# Nanobody substitutions against UPF0125 protein PCNPT3_07540

The target is UPF0125 protein PCNPT3_07540, from Alteromonadales.

Target sequence: MSEMIDIEVVYGLPHKQVLLSVSVPEGSSIEQSLHLSGITQHFPQIIISEAKVGIFSRIEKLDYTLKAGDRIEIYRPLTADPKEMRKLRAAKMAQKNK

Starting nanobody, numbered sequentially along the chain: EVQLVESGGGLVQPGGSLTLSCAASGFTFSIDSFAWYRQAPGKKRELVAGITDNGFTRYADSVKGRFTISRDNAKNSVYLQMNSLRAEDTAVYYCAAKWLDSDNGEFLSYWGQGTLVTVSS

Predicted starting complex, target first:
Amino acid sequence: MSEMIDIEVVYGLPHKQVLLSVSVPEGSSIEQSLHLSGITQHFPQIIISEAKVGIFSRIEKLDYTLKAGDRIEIYRPLTADPKEMRKLRAAKMAQKNK
Amino acid sequence: EVQLVESGGGLVQPGGSLTLSCAASGFTFSIDSFAWYRQAPGKKRELVAGITDNGFTRYADSVKGRFTISRDNAKNSVYLQMNSLRAEDTAVYYCAAKWLDSDNGEFLSYWGQGTLVTVSS
């Protein structure tokens, strides 16, 4: 019999953030908990098996075993390169000023 | 520019107490979570305590009942109250913060420089 622990899942896009509270069996991995959370119903573009995730600002593997109170942070897809984002931001500002 | 500044480290006797502070500045968006990590010589950096904007807290087993994390959202600050300190608590303590950059929709992580805590007779 698994005891349950409470954890959170967070993911965000520009001007939209979703925070889910979920109870999962003690010993659950990040990957298992992401499936249980229903986050892909909110963001169908998330492919859990390939997600880049973290716990309290540290990147973690999907097989990381959660502890009560952990918040799983789902980072944006790797195509969001910081250099590319700076370029997009600069272009957006130029359009705004027209 | 975003900065995290830790303070409150120092030398303390076993059984003593310290309060670490970390102030975040230079940003225009809300902080999702704060955490304290520590790294002792020859060991991996480990999570000591974390706190979310909803008040969820998480503690390492080795510090439960002795350490308390708290945050002051008005000051964008996080604190670690450390009681009943032991020699094994000796480490450099790092503040970490994560927030949403609303312009890009990215969660960004930032780390402080660290503050040394030494527990010794």

All structures and effects on binding described here are computed, and none has been measured.

## Step 1: N54R/L100Y

The binder's N54 in CDR2 becomes arginine, and L100 in CDR3 becomes tyrosine. The starting design cannot be placed reliably on the target, so their original contacts are unknown.

Against the target, the N54R/L100Y form is predicted to perform better, and it becomes the parent sequence, the best so far and the base for further substitutions. R54 forms a salt bridge with target E8 and rests on target L19. Y100 lies against target G12 and Q17 and hydrogen-bonds to the backbone of target L13. Either new anchor could explain the gain.

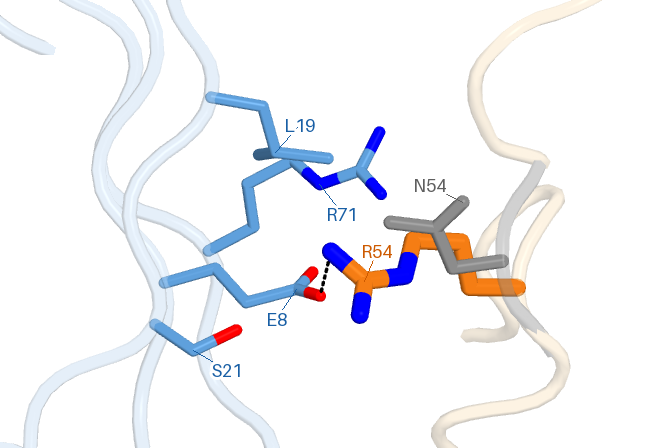
N54R near target E8, L19, S21 and R71, with the old side chain gray, the new one orange and target residues blue. The close-ups each come from a single predicted structure, whose polar contacts are dashed; the discussion ignores those that don't recur across predictions.

## Step 2: K98S/N104T

Both substitutions are in CDR3. K98 touches target S57, forms a salt bridge with target E73 and hydrogen-bonds to target Y75. N104 bonds through its backbone to target R76.

Under K98S/N104T, predicted binding is better, and both are kept. S98 hydrogen-bonds to target E73, and T104 retains the backbone bond. Binder A97 and S109 now reach target S57, while binder G105 loses a backbone bond to target R76. A small residue at 98 may let the loop sit closer, outweighing the lost salt bridge, but its effect is not isolated.

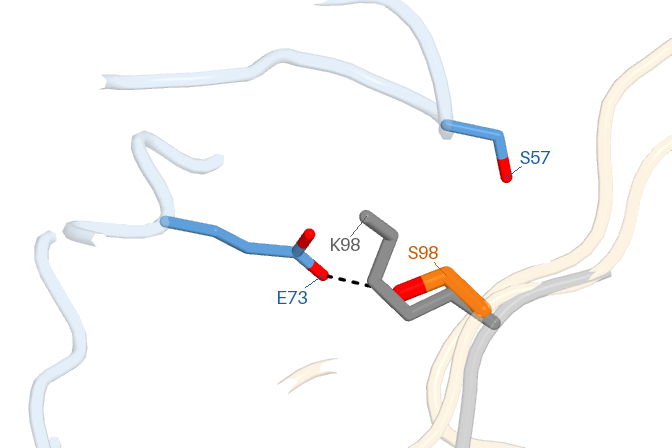
K98S near target S57 and E73, with the old binder overlaid on the new pose.

## Step 3: F107I

F107 in CDR3, which lies across target V10, E73 and Y75, becomes isoleucine.

The prediction marks F107I as probably a better binder, and it joins the parent sequence. I107 covers the same residues, and binder Y100 gains a hydrogen bond to the backbone of target H15. A compact, branched hydrophobic side chain may fit this patch more easily than a ring.

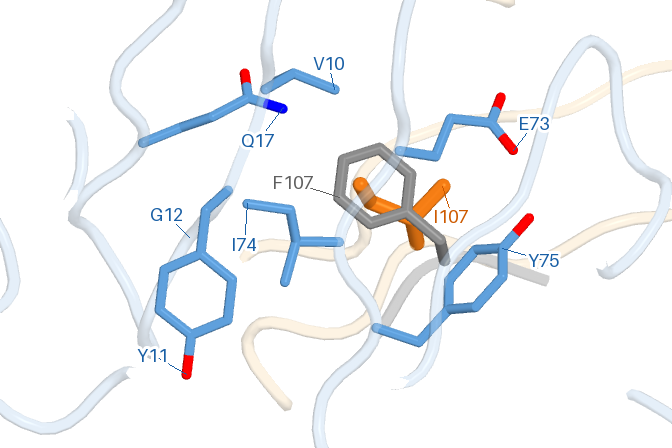
F107I with target V10, Q17, E73, Y75 and their neighbors.

## Step 4: E106G/I107F

In CDR3, E106 becomes glycine and I107 returns to phenylalanine. E106 leans on target R76, and I107 on target V10, E73 and Y75.

Relative to the parent sequence, modelled binding deteriorates sharply, and the pair is dropped. F107 touches the same patch, but G106 makes no lasting contact. Binder R58 gains contact with target D70, while binder Y100 and S102 lose hydrogen bonds to the target backbone around H15 and K16. Step 3 suggests that the ring carries part of the cost, and glycine may also loosen the loop.

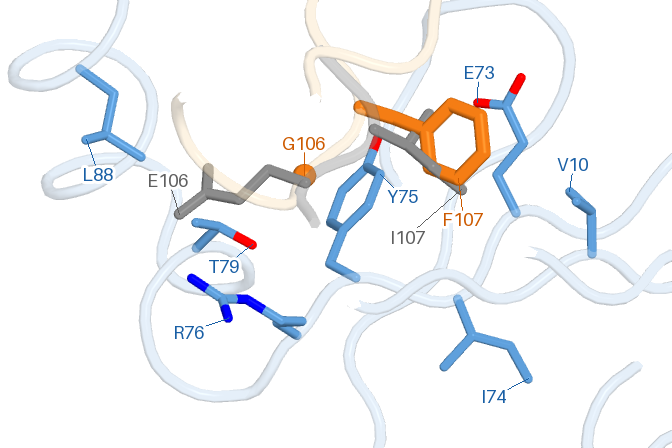
E106G/I107F near target V10, E73, Y75 and R76.

## Step 5: T52K

Lysine replaces T52, a CDR2 residue that sits against target F56 and R71.

The computed outcome for binding is a large decline, so T52 stays. The variant has no dependable placement from which to read contacts. A long, positive side chain probably crowds this spot and is repelled by target R71.

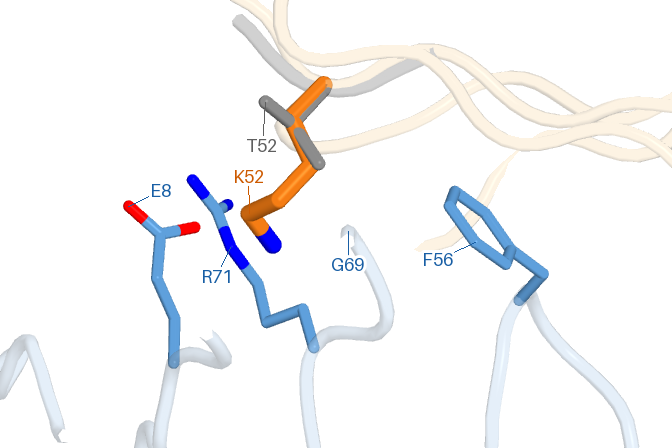
T52K overlaid on the parent pose, near target E8, F56, G69 and R71.

## Step 6: F56H/T104Y

Binder F56 in CDR2, which touches target E8, becomes histidine. T104 in CDR3, which contacts target E84 and bonds through its backbone to target R76, becomes tyrosine.

Once F56H/T104Y is in the sequence, affinity is expected to be lower, and neither is kept. H56 still touches target E8. Y104 loses the backbone bond and only grazes target P14, R76 and K87. This points toward the bulky tyrosine, although the histidine may contribute.

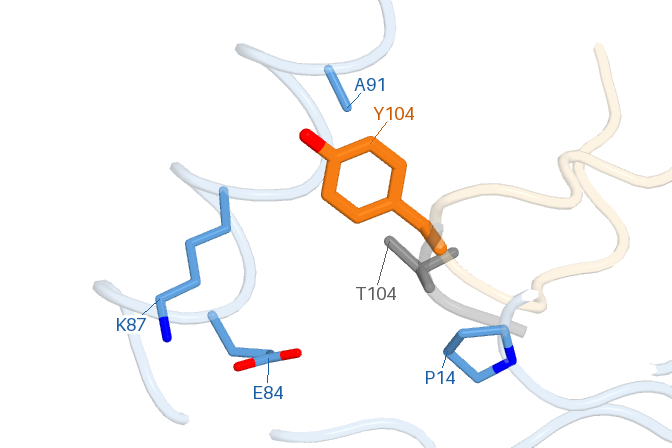
T104Y near target P14, E84, K87 and A91.

## Step 7: D103N/Y110Q

In CDR3, D103 becomes asparagine and Y110 becomes glutamine. D103 just brushes target P14 and H15, and Y110 rests on target A91.

Against the target, this form is predicted to perform on a par with the parent sequence, which is retained. N103 remains peripheral, Q110 has no stable partner, and binder D61 loses its salt bridge to target K67. Neither the charge at 103 nor the ring at 110 appears essential.

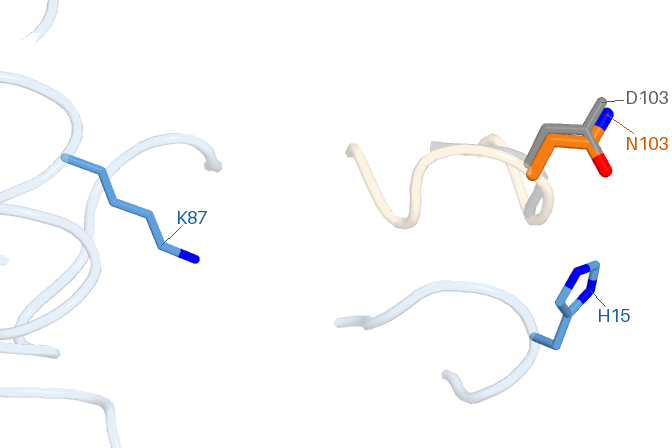
D103N near target H15 and K87.

## Step 8: A97Y/I107Y

Tyrosine replaces both A97 and I107 in CDR3. The backbone of A97 hydrogen-bonds to target S57, and I107 covers target V10, E73 and Y75.

Under A97Y/I107Y, computed binding is much worse, and the pair is discarded. Y107 keeps the same partners, but Y97 hardly reaches target S57. Binder S98 picks up target S57 and binder I31 meets target Q17, yet the bonds from binder Y100 and S102 to the target backbone around H15 and K16 disappear. Added bulk at either site may displace CDR3.

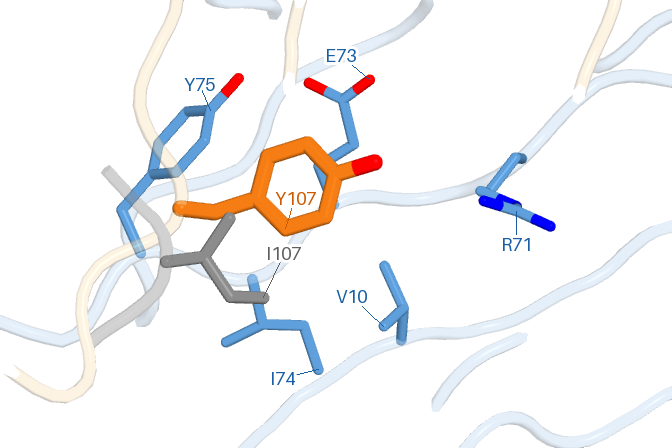
I107Y near target V10, R71, E73, I74 and Y75.

## Step 9: A35R

A35 in CDR1, whose methyl group meets the ring of target F56, becomes arginine.

By prediction, A35R is probably a far worse binder, and A35 stays. No reliable bound arrangement emerges. The space beside target F56 likely has no room for a long, charged side chain.

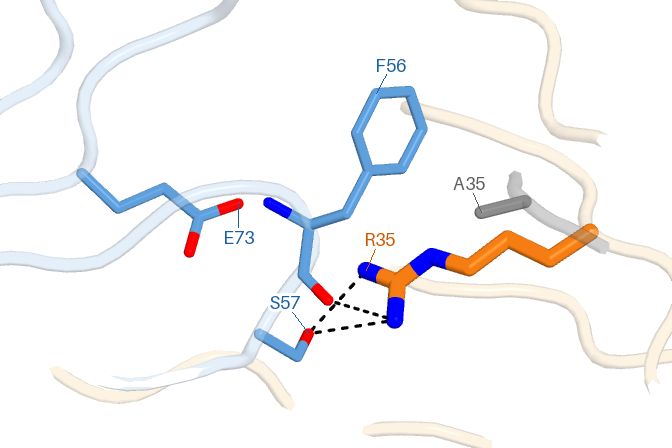
A35R near target F56, S57 and E73.

## Step 10: S98L

S98 in CDR3, which hydrogen-bonds to target E73, becomes leucine.

Relative to the parent sequence, predicted binding deteriorates greatly, so serine is retained. L98 presses on target E73 without bonding to it, and its backbone bonds to target S57. The binder shifts, separating its E106 from target R76 and its I107 from target E73. Together with step 2, this suggests a tight site suited to a small polar residue.

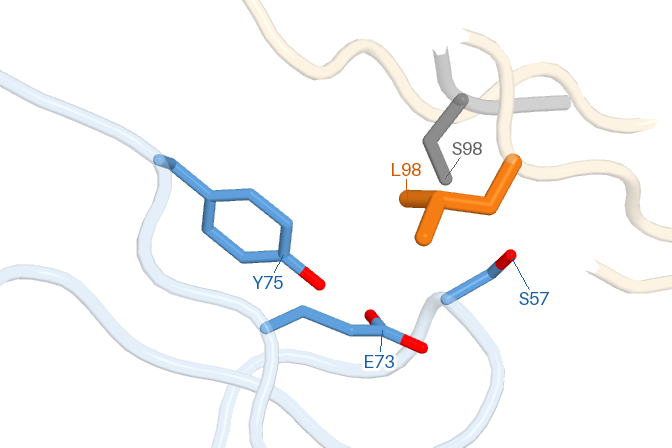
S98L near target S57, E73 and Y75.

## Step 11: R54S/S98D

R54 in CDR2 becomes serine, and S98 in CDR3 becomes aspartate. R54 pairs with target E8 and lies on target L19, while S98 bonds to target E73.

The modelled outcome for binding is a steep decline, and neither substitution is kept. The variant cannot be positioned with confidence. Removing a salt bridge and placing a negative charge beside target E73 are both plausible causes, and this step cannot separate them.

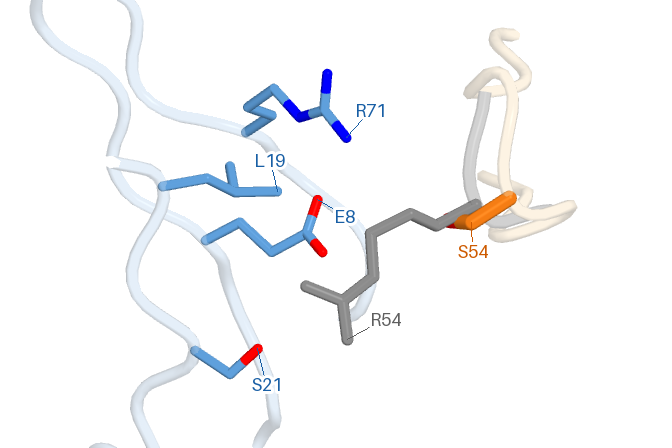
R54S overlaid on the parent pose, near target E8, L19, S21 and R71.

## Step 12: S33G/I107N

S33 in CDR1, which touches target F56, becomes glycine. I107 in CDR3, on target V10, E73 and Y75, becomes asparagine.

With S33G/I107N in the sequence, expected affinity is much lower, and the parent sequence stands. G33 has no persistent contact, and N107 holds only target Y75. The pair thins the packing on both target F56 and target V10, and either loss could matter.

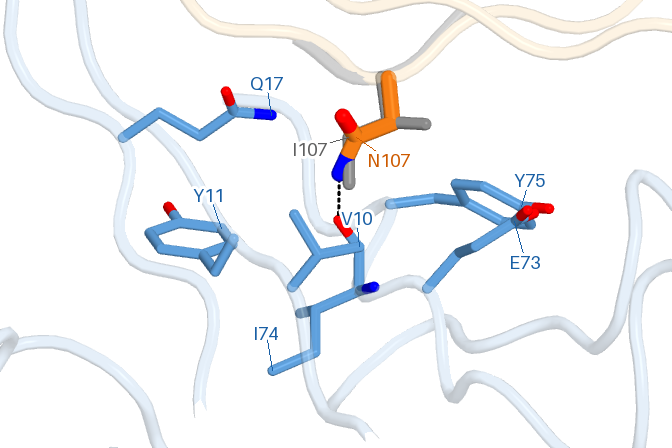
I107N with target V10, E73, Y75 and their neighbors.

## Step 13: Y100L/S109G

In CDR3, Y100 returns to leucine and S109 becomes glycine. Y100 lies on target G12 and Q17 and bonds to the backbone of target L13, H15 and K16. S109 touches target S57.

Against the target, this form is computed to perform about as well as the parent sequence, which is retained. L100 keeps only target Q17, and G109 loses steady contact. Binder S102 moves its backbone bond from target H15 to target Q17. The contacts do not readily explain why losing the tyrosine's bonds costs so little.

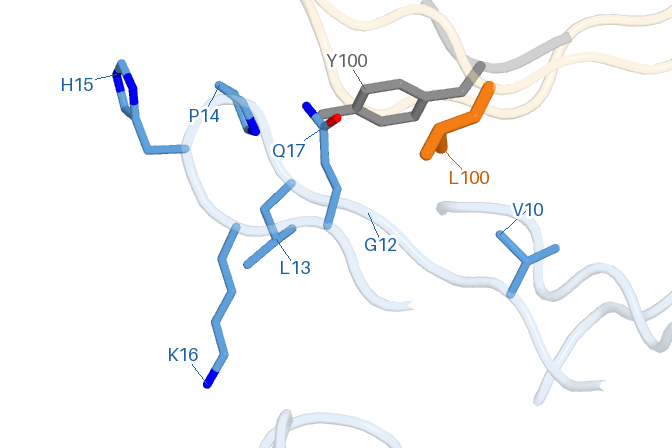
Y100L near target V10 and the stretch from G12 to Q17.

## Step 14: F56T

Binder F56 in CDR2, whose ring rests against target E8, becomes threonine.

The computation rates F56T as probably a better binder, and it enters the parent sequence. T56 contacts target G69 instead of E8. A small polar side chain may suit this edge better than a large hydrophobic ring beside a carboxylate.

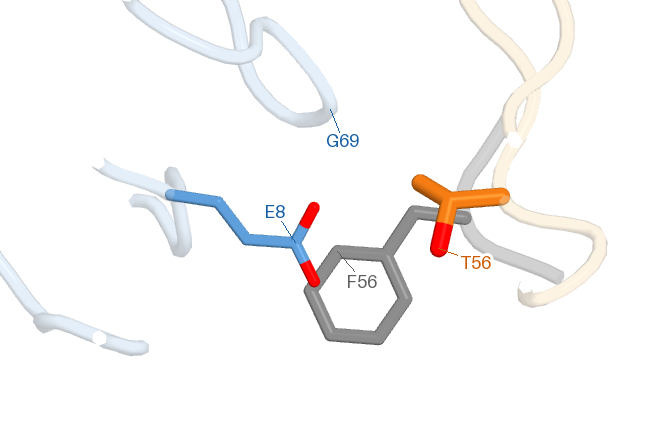
Binder F56T near target E8 and G69.

## Step 15: D32W

D32 in CDR1, which makes only glancing contact with target R71, becomes tryptophan.

Compared with the parent sequence, predicted binding deteriorates severely, and D32 stays. W32 finds no steady partner, and the binder moves. Its Y100 gains contact with target V10 and Y11, and its S98 with target S57. However, binder R54 loses its salt bridge to target E8, binder S98 its bond to target E73, and binder Y37 its bond to the backbone of target I55. D32 may matter indirectly, through loop shape or its charge near target R71.

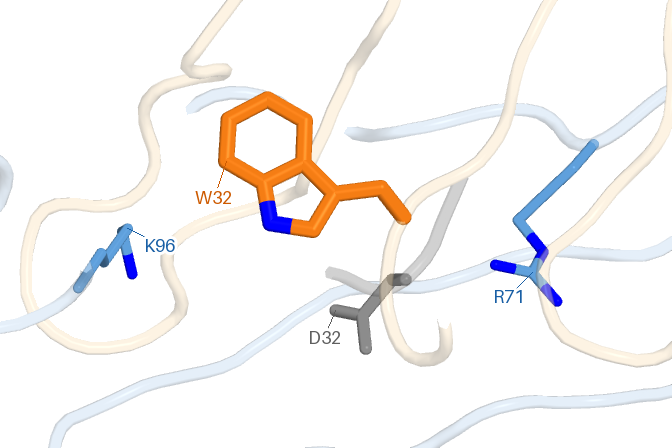
D32W with target R71 and K96.

## Step 16: Y100W/S109T

In CDR3, Y100 becomes tryptophan and S109 becomes threonine. Y100 packs and hydrogen-bonds along the target turn between G12 and Q17, and S109 meets target S57.

The computed outcome for binding is essentially no change, and the pair is not adopted. W100 lies against target H15, K16 and Q17, and T109 touches target S57 and Y75. Broader packing may offset the lost hydrogen bonds.

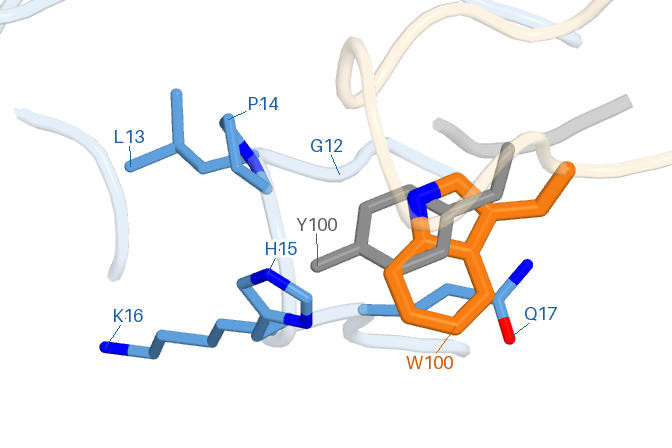
Y100W beside target residues G12 to Q17.

## Step 17: Y100G

Glycine replaces Y100 in CDR3, whose side chain contacts target G12 and Q17 and bonds to the backbone between them.

Once Y100G is in the sequence, affinity is predicted to be lower, so tyrosine stays. G100 scarcely reaches target Q17. Binder S102 loses its bond to target H15, and binder D61 its salt bridge to target K67. New bonds from binder D32 to target R71 and binder S98 to target S57 apparently do not compensate. Since the leucine and tryptophan variants hold level, bulk here seems more important than the hydroxyl.

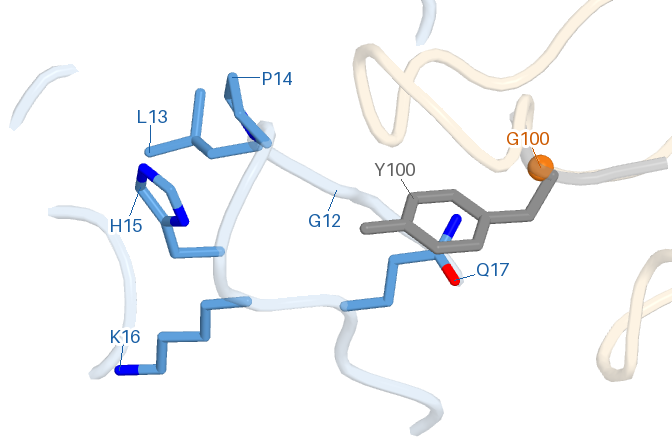
Y100G beside target residues G12 to Q17.

## Step 18: I107K

I107 in CDR3, seated on target V10, E73 and Y75, becomes lysine.

Under I107K, modelled binding is worse, and isoleucine is retained. K107 still lies along target E73 and Y75, but it loses target V10 and forms no salt bridge. Hydrophobic coverage appears to be worth more here than a positive charge near the glutamate.

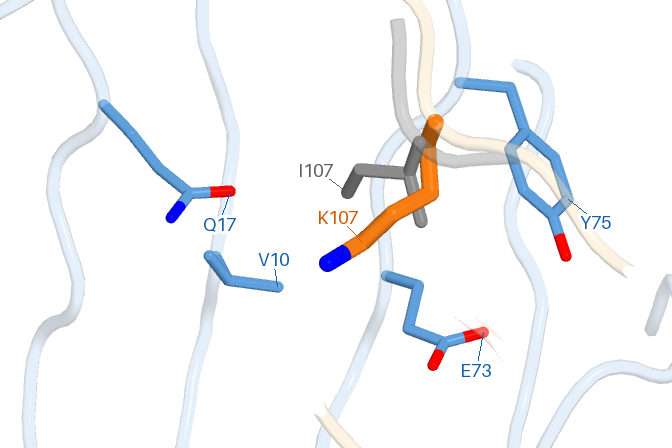
I107K near target V10, Q17, E73 and Y75, with the old binder overlaid on the new pose.

## Final design

The best design is the one from step 14, carrying N54R/F56T/K98S/L100Y/N104T/F107I. It is predicted to bind far better than the start, and its interface is modelled with confidence.

Final sequence: EVQLVESGGGLVQPGGSLTLSCAASGFTFSIDSFAWYRQAPGKKRELVAGITDRGTTRYADSVKGRFTISRDNAKNSVYLQMNSLRAEDTAVYYCAASWYDSDTGEILSYWGQGTLVTVSS

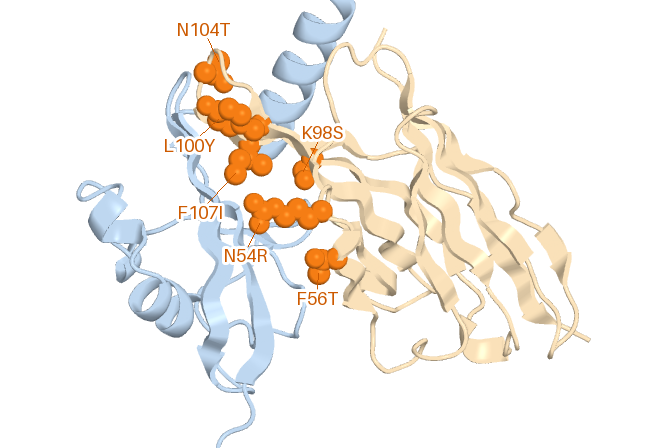
The whole final complex, with the target pale blue, the binder pale orange and side chains that differ from the start as orange spheres.

## What the target wants from a binder

The predictions favor a close fit around target F56, which is surrounded by binder S33, A35, Y37, L47, T52 and R58. Positions 35 and 52 do best with their small residues, as a long, positive side chain at either is very costly.

Nearby, the favored design matches the target's charges. Binder R54 pairs with target E8, binder D53 with target R71, binder R58 with target D70, and binder D61 with target K67. At binder position 56, threonine is preferred to phenylalanine.

In CDR3, the predictions favor a small, neutral hydrogen-bond donor at 98, facing target E73. At 107 they favor a branched hydrophobic residue over target V10 and Y75, with isoleucine ahead of phenylalanine and lysine. Position 100 needs a sizeable side chain against the target turn from G12 to Q17, though its identity seems flexible. Binder A97, S102 and T104 add backbone bonds to target S57, H15 and R76, respectively, while positions 103, 109 and 110 tolerate the paired substitutions tried.

The predictions argue against glycine at 100, leucine at 98 and tryptophan at 32, a position that matters despite little direct contact. Tyrosine at 97, 104 or 107, glycine at 33 or 106, serine at 54, aspartate at 98 and asparagine at 107 are also suspect, although each appears only in a pair.